# Fitting a helical minibinder to a Eubacteriales regulator

How can a pair of helices satisfy a surface that mixes charged arginines, aromatic tyrosines and the exposed backbone of a loop? This site, on a putative transcriptional regulator from Eubacteriales, poses that problem to a 79-residue minibinder. Every structure and outcome here is a computer prediction, and none comes from experiment.

Target sequence: MSDDVSINLELSLSIERSIQAELLLLLGQKPSHGYELIQRLNDAPFMSSEVDTATIYRNLRRMDKDGLIKSHWEVSESGPGRRQYQLTSQGEATLKLWVQYLAQQKARLENFLQAYRDYDVSLAKGENGGNNLE

Starting binder: MASEEERKYLYEILGALMSRVNAALESEKLSEKHKRDLAKASGQMVRAFLETIYTASFEEVYGDLEDFEDLVNEFESLM

Structure prediction before any mutation:
Amino acid sequence: MSDDVSINLELSLSIERSIQAELLLLLGQKPSHGYELIQRLNDAPFMSSEVDTATIYRNLRRMDKDGLIKSHWEVSESGPGRRQYQLTSQGEATLKLWVQYLAQQKARLENFLQAYRDYDVSLAKGENGGNNLE
Amino acid sequence: MASEEERKYLYEILGALMSRVNAALESEKLSEKHKRDLAKASGQMVRAFLETIYTASFEEVYGDLEDFEDLVNEFESLM
């Protein structure tokens, strides 16, 4: 019983992290090289915590392999060339699917919060000693 | 999993990257903020290497080192 509640909460919390969706959105706004993208991700208003640099690069490599983004070398004015990433049409389509999924998650969370508010109101009705008439 | 010879090669690549990181950290051409960012990001890349060198495939570790080089290139471009 408590294990079931703990498992459900754990699954809900784990679904909240969508590094792929975040990276797709940022690249849709503008192409970026890896370090710039890491800075943009860490500064984003939807970021709950910093993401490890290696994890971000691994996600970019996977997304590139899956055709969601593409990269090319860009000439740097002051040093070696840099790999720049940009969104593909398949990546844009995938981002739209992520947005639909996140909208569904938002609705589920709002339903949970509403259930708590209803419960909380129930507790307020019982605060006068718990001997409320039925 | 990487063989002993493959791991030796991967360590050599890591060593070369860290030499470049150290040179950039000593450079007057990087701001103190960029030096802190480089130190933090390179540390995370080294940690990832140490966590995977004995358990991941050669391709996975090598890919992480290619990413590490991309990171170093970006900071060198700021010099």
């Amino acid at each position: 019983m408590s294990d079931d509640v703990s498992i459900n909460l754990e699954l809900s919390l784990s679904i909240e992290r969508s590094i792929q969706a975040e990276l797709l959105l940022l690249l849709g706004q503008k192409p970026s090289h890896g370090y710039e993208l890491i800075q943009r991700l860490n500064d984003a208003p939807f970021m709950s915590s910093e993401v490890d640099t290696a994890t971000i690069y691994r996600n970019l490599r996977r997304m590139d392999k899956d055709g969601l983004i593409k990269s090319h070398w860009e000439v740097s004015e002051s040093g070696p060339g840099r790999r720049q990433y940009q969104l593909t049409s398949q990546g844009e389509a995938t981002l739209k699917l992520w947005v639909q999924y996140l909208a569904q998650q938002k609705a589920r969370l709002e339903n949970f919060l509403q259930a708590y508010r209803d419960y909380d109101v129930s507790l307020a009705k019982g605060e006068n000693g718990g001997n409320n008439l039925e | 999993m990487a063989s002993e010879e493959e791991r030796k090669y991967l360590y050599e690549i890591l060593g070369a990257l860290m030499s470049r990181v150290n040179a950039a950290l000593e450079s007057e051409k990087l701001s103190e903020k960029h030096k802190r960012d480089l130190a933090k990001a390179s540390g995370q890349m080294v940690r990832a290497f140490l966590e995977t060198i004995y358990t991941a495939s050669f391709e996975e570790v090598y890919g992480d080192l290619e990413d590490f080089e991309d990171l170093v290139n970006e900071f060198e471009s700021l010099m």

Binder helix 2 lies against target Y35 and T53, while helix 3 runs past target R61 and Y57 to the loop around P80. Each step changes the incumbent, meaning the best design so far. All changes are in the binder.

## Step 1: M45Y

Binder M45, in helix 2, rests against target T53 and A54. What does a tyrosine do here?

Result: M45Y is expected to reduce affinity and is dropped. The model finds no reliable placement for the binder, perhaps because a rigid ring cannot fit where methionine bends.

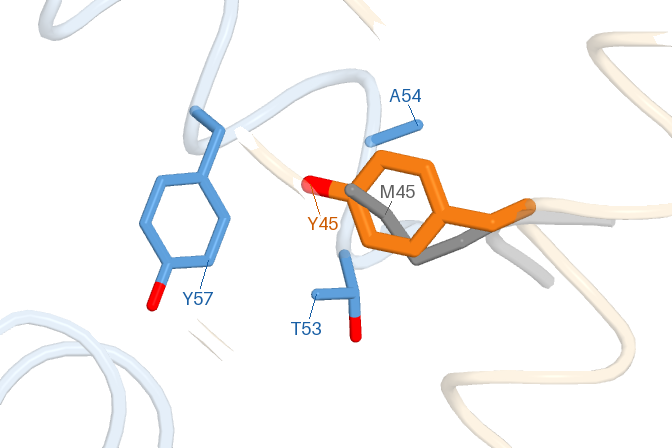
M45Y near target T53, A54 and Y57, with the old side chain gray, the new one orange and target residues blue. In every panel, a dashed line is a polar contact in that particular model; the description keeps to bonds found in a majority of the models.

## Step 2: E74N

Binder E74, in helix 3, contacts target H33, G34, Y35 and R82, hydrogen-bonding to the G34 and Y35 backbone. How does a shorter, neutral asparagine fare?

Result: E74N is predicted to boost binding and joins the incumbent. N74 keeps only the Y35 and R82 contacts, but binder M45 now reaches target Y57, and binder D70 trades its salt bridge with target R83 for a hydrogen bond to Y57. The smaller residue may let the helices settle against that tyrosine.

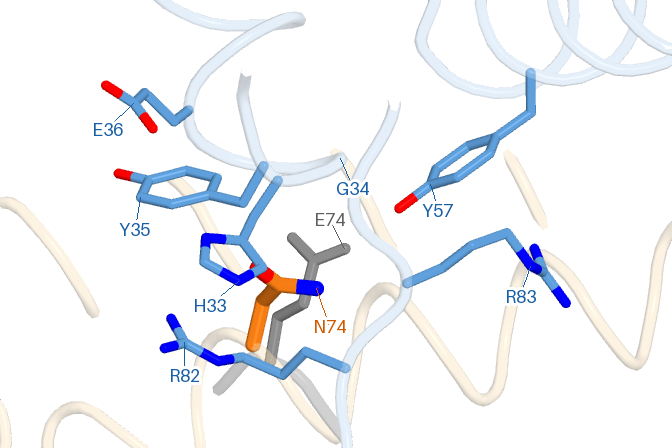
E74N beside target H33, G34, Y35 and R82.

## Step 3: D64N/N74G

In binder helix 3, D64 forms salt bridges with target R58 and R61, while N74 meets target Y35 and R82. What follows when one loses its charge and the other its side chain?

Result: The pair is predicted to diminish binding and is set aside. N64 holds only a hydrogen bond to R61, and G74 scarcely reaches its neighbours. Either loss, or glycine's poor helix propensity, could be responsible.

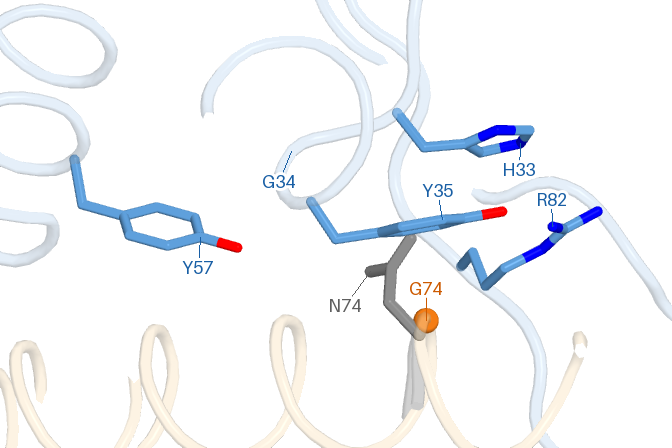
N74G beside target Y35 and R82.

## Step 4: N73H

Binder N73, in helix 3, lies against target P80 and hydrogen-bonds to the G81 backbone. How does histidine compare?

Result: The variant is far less likely to bind, by the model, and has no dependable pose. The ring may be too bulky beside this loop.

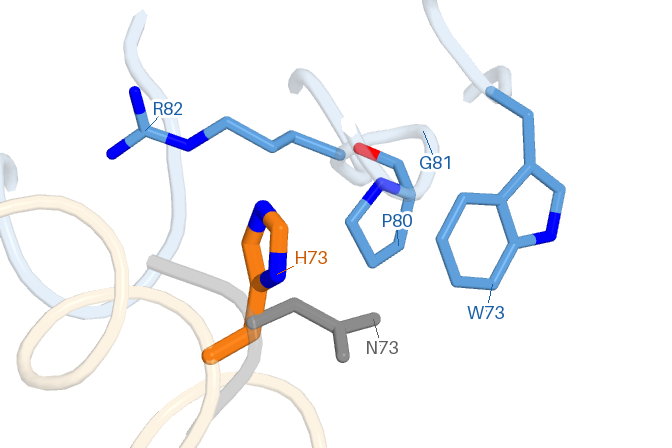
N73H near target P80, G81 and R82.

## Step 5: M45Q

Binder M45 now touches target T53, A54 and Y57. What happens with glutamine, similar in length but polar?

Result: M45Q is predicted to be very harmful, leaving the binder's position uncertain. Burying an amide at a largely nonpolar contact probably costs too much.

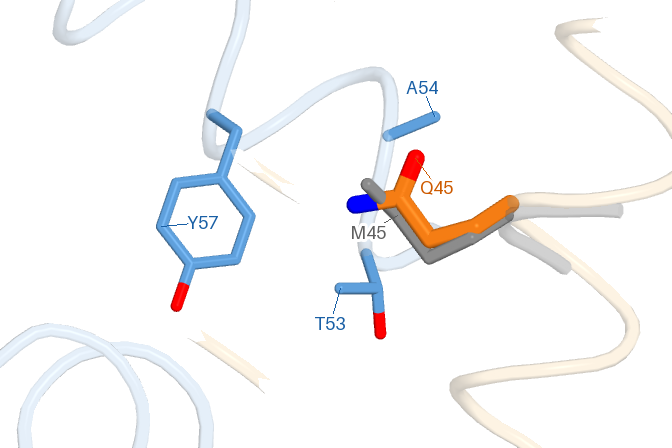
M45Q with target T53, A54 and Y57.

## Step 6: N73E

Binder N73 still meets target P80 and the G81 backbone. What does a longer, acidic side chain do?

Result: N73E is expected to reduce affinity sharply, and no convincing complex emerges. A carboxylate may be unwelcome near the loop's backbone carbonyls.

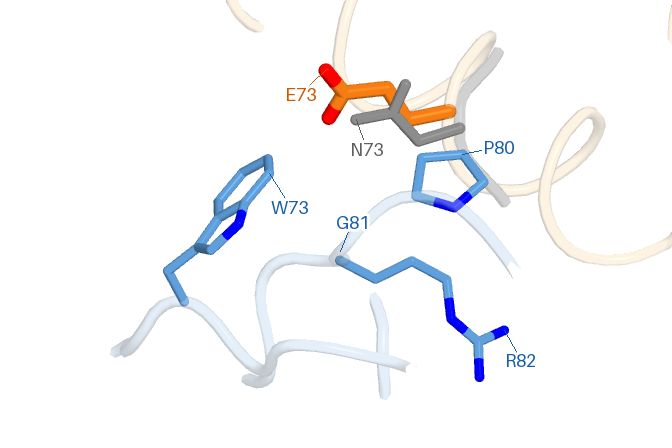
N73E near target P80, G81 and R82.

## Step 7: D37E

Binder D37, in helix 2, leans on target Y35 and hydrogen-bonds to it. Does an extra methylene matter?

Result: D37E is predicted to be harmless but no help, so D37 stays. Glutamate keeps the hydrogen bond without the packing, suggesting some freedom in length.

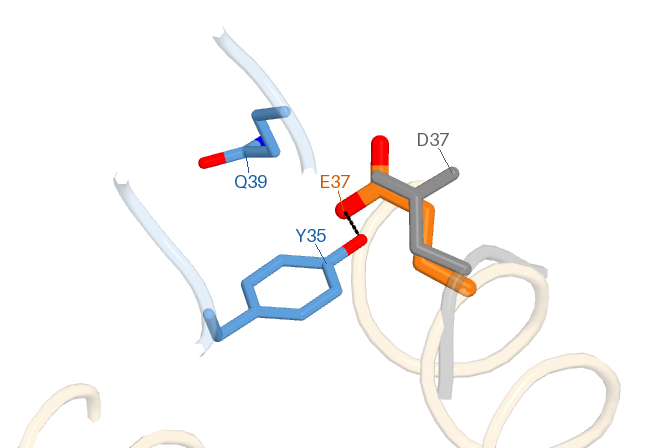
D37E beside target Y35 and Q39.

## Step 8: D67E

Binder D67, in helix 3, touches target Y57 and forms salt bridges with R61 and R83. What does the same lengthening do here?

Result: This variant is expected to be a much weaker binder, and the model cannot place it reliably. Since the charge is unchanged, excess length is the likely cause.

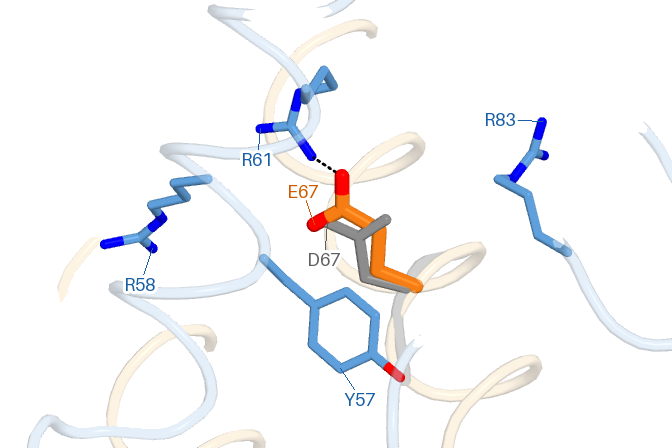
D67E among target Y57, R58, R61 and R83.

## Step 9: E66R

Binder E66, in helix 3, only grazes target R83. What comes of reversing its charge?

Result: E66R is predicted to diminish binding greatly, with no trustworthy pose. Repulsion from the target's arginines is plausible, since charges act beyond direct contact.

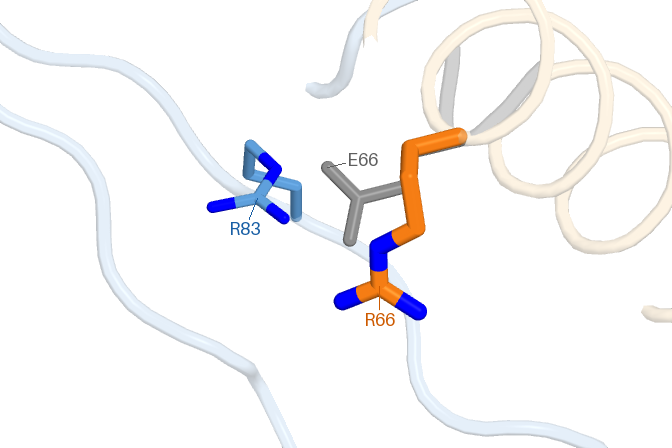
E66R near target R83.

## Step 10: A41H/S77N

Binder A41, in helix 2, touches target T53, and binder S77, in helix 3, touches target R82. How do larger polar residues fare at both?

Result: The pair is expected to enhance affinity greatly and is carried forward. H41 contacts target Y35 and hydrogen-bonds to T53. N77 lies against target G79 and R82, hydrogen-bonding to S76 and the P80 backbone. Binder H34 and L78 also meet Y35, and binder N74 bonds to its backbone. Both changes appear to fill unused space, but their contributions cannot be separated.

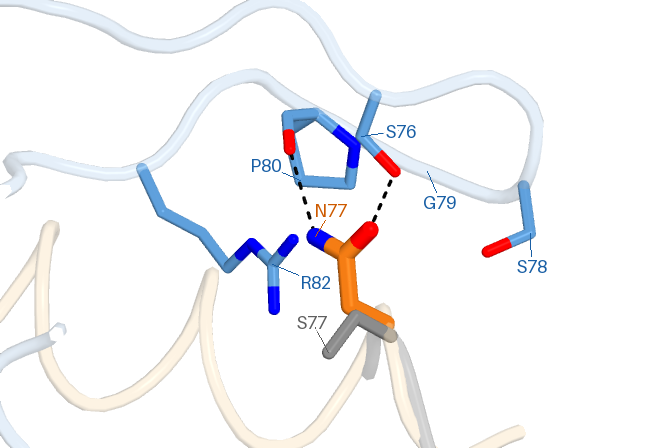
S77N beside target S76, G79, P80 and R82.

## Step 11: K33R

Binder K33, in helix 2, brushes target Y35 and Q39. What does arginine do in its place?

Result: K33R is predicted to be harmful, so lysine stays. R33 skims only Q39, and binder M45 loses target Y57. The local contacts do not explain this distant effect.

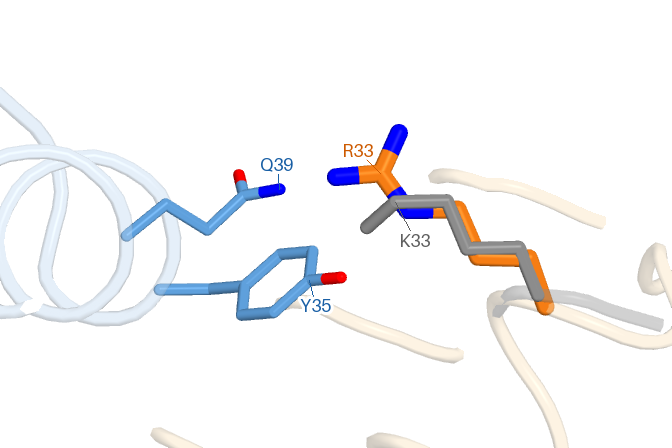
K33R near target Y35 and Q39.

## Step 12: N73Q

Binder N73 retains its contact with target P80 and its bond to the G81 backbone. What if its amide extends one carbon farther?

Result: Predicted binding is about unchanged, and the incumbent stands. Q73 makes only glancing contact with the loop, while binder N74 gains a hydrogen bond to target H33. The G81 bond thus seems dispensable in this incumbent, and a slim, neutral side chain may matter more.

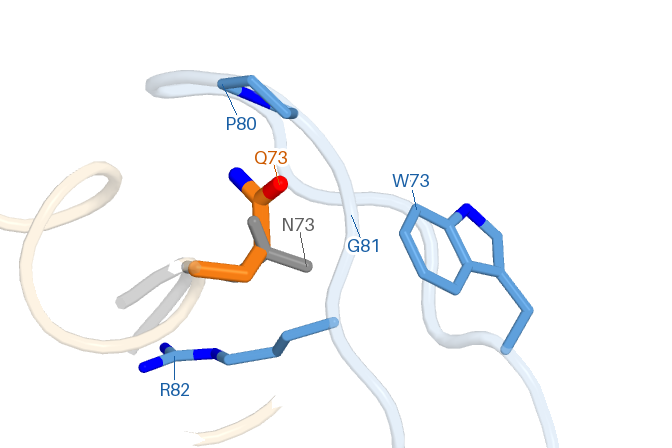
N73Q near target P80, G81 and R82.

## Step 13: M45L

Binder M45 spans target T53, A54 and Y57. How does leucine, also hydrophobic but branched, compare?

Result: M45L is expected to reduce affinity. Leucine keeps T53 and A54 but misses Y57, and binder N74 loses its bond to the target Y35 backbone. Taken with tyrosine and glutamine, this suggests a need for flexible, nonpolar reach.

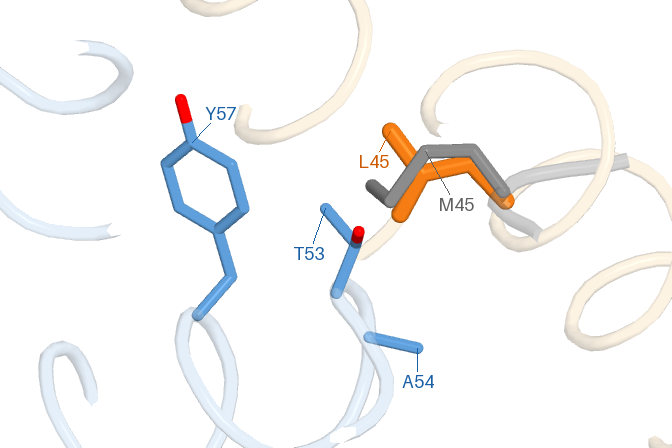
M45L with target T53, A54 and Y57.

## Step 14: N73W/F75W

In binder helix 3, N73 adjoins target P80 and G81, and F75 rests on target Y35. What do two tryptophans do?

Result: By the model, this design is much less likely to bind, and its placement is unresolved. Crowding is plausible, though neither change can be singled out.

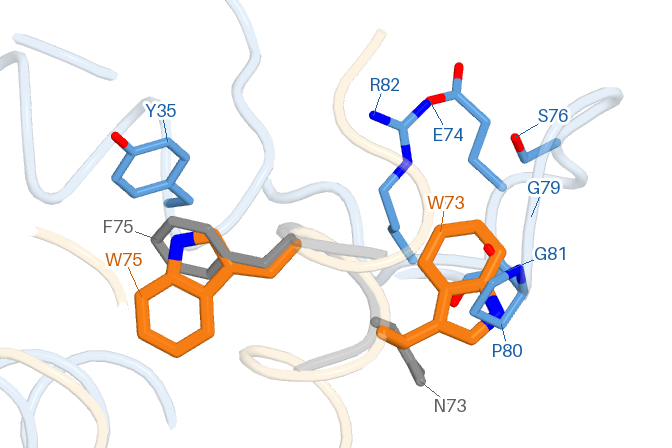
N73W/F75W laid onto the incumbent's pose, near target Y35, P80, G81 and R82.

## Step 15: N74E

Binder N74 contacts target Y35 and R82 and bonds to the Y35 backbone. How does the original glutamate fare in this new setting?

Result: N74E is predicted to diminish binding severely. Glutamate regains target H33 and G34, but binder D70 returns to its salt bridge with target R83, losing hydrogen bonds to Y57 and the R83 backbone. As in step 2, richer local contacts seem to cost a better fit elsewhere.

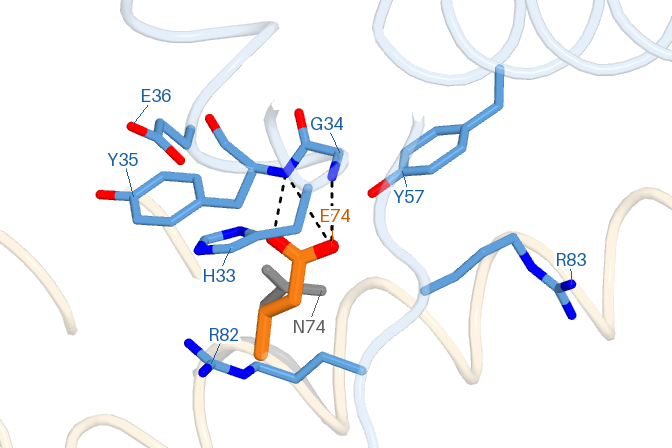
N74E with target H33, G34, Y35, Y57, R82 and R83.

## Step 16: E69Q

Binder E69, in helix 3, has no lasting contact with the target. Does removing its charge matter?

Result: E69Q is predicted to be helpful and is kept. Q69 makes no persistent contact either, but the backbone of binder E66 gains a hydrogen bond to target R83. Easing repulsion along this acidic helix may help, though the contacts do not establish that.

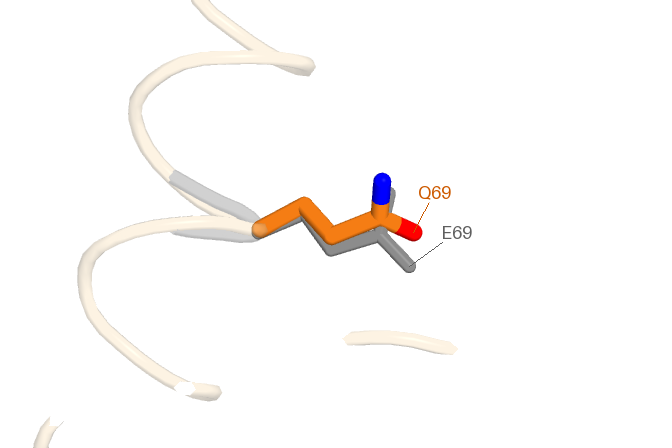
E69Q, with no target residue close enough to draw.

## Step 17: D67T

Binder D67 lies against target Y57 and R61 and pairs with the charges of R61 and R83. What happens with a short, neutral threonine?

Result: D67T is expected to leave affinity about the same, so aspartate stays. T67 still touches Y57 and R61 and hydrogen-bonds to R61, although binder E66 and D70 lose their bonds to target R83 and Y57, respectively. Alongside D67E, this suggests that size matters more than charge here.

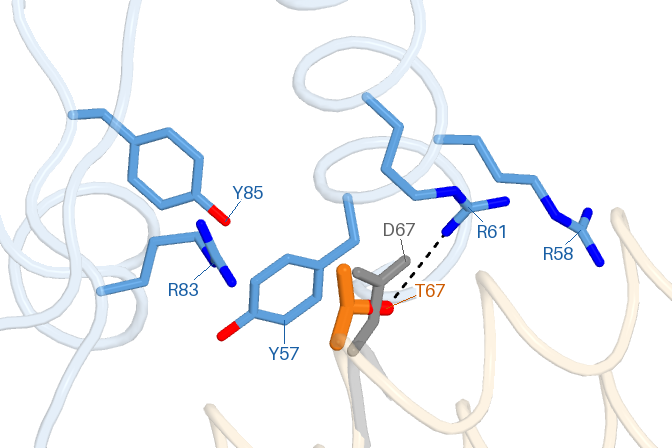
D67T among target Y57, R58, R61 and R83.

## What this target wants

The best design carries A41H/E69Q/N74 in place of the starting residues at those positions, together with S77N, and is expected to be a far stronger binder than the start.

Final binder: MASEEERKYLYEILGALMSRVNAALESEKLSEKHKRDLAKHSGQMVRAFLETIYTASFEEVYGDLEDFQDLVNNFENLM

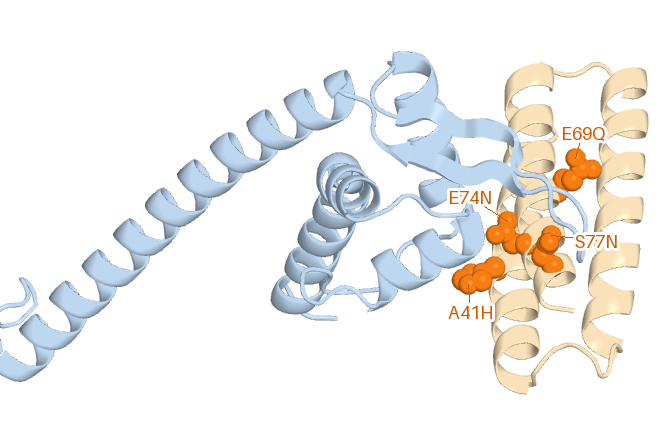
The final complex, with the target pale blue, the binder pale orange and side chains that differ from the start as orange spheres.

On binder helix 2, the predictions favor a long, flexible, nonpolar methionine at 45, spanning target T53, A54 and Y57. Binder H41 and Q44 hydrogen-bond to T53, and binder K40 pairs with target E50. Target Y35 is surrounded by binder H34, D37, H41, N74, F75 and L78, with either acid tolerated at 37.

On helix 3, they favor a short polar residue at 67, a neutral amide at 73, asparagine over glutamate at 74, and glutamine over glutamate at 69. Binder D64 faces the target's arginines, D70 bonds to target Y57, and N77 engages the target loop, although its predicted benefit is known only together with H41.

The predictions argue against tyrosine, glutamine or leucine at binder position 45, arginine at 33 or 66, glutamate at 67, and histidine or glutamate at 73. Overall, they favor side chains that let their neighbours fit, even at the cost of some contacts of their own.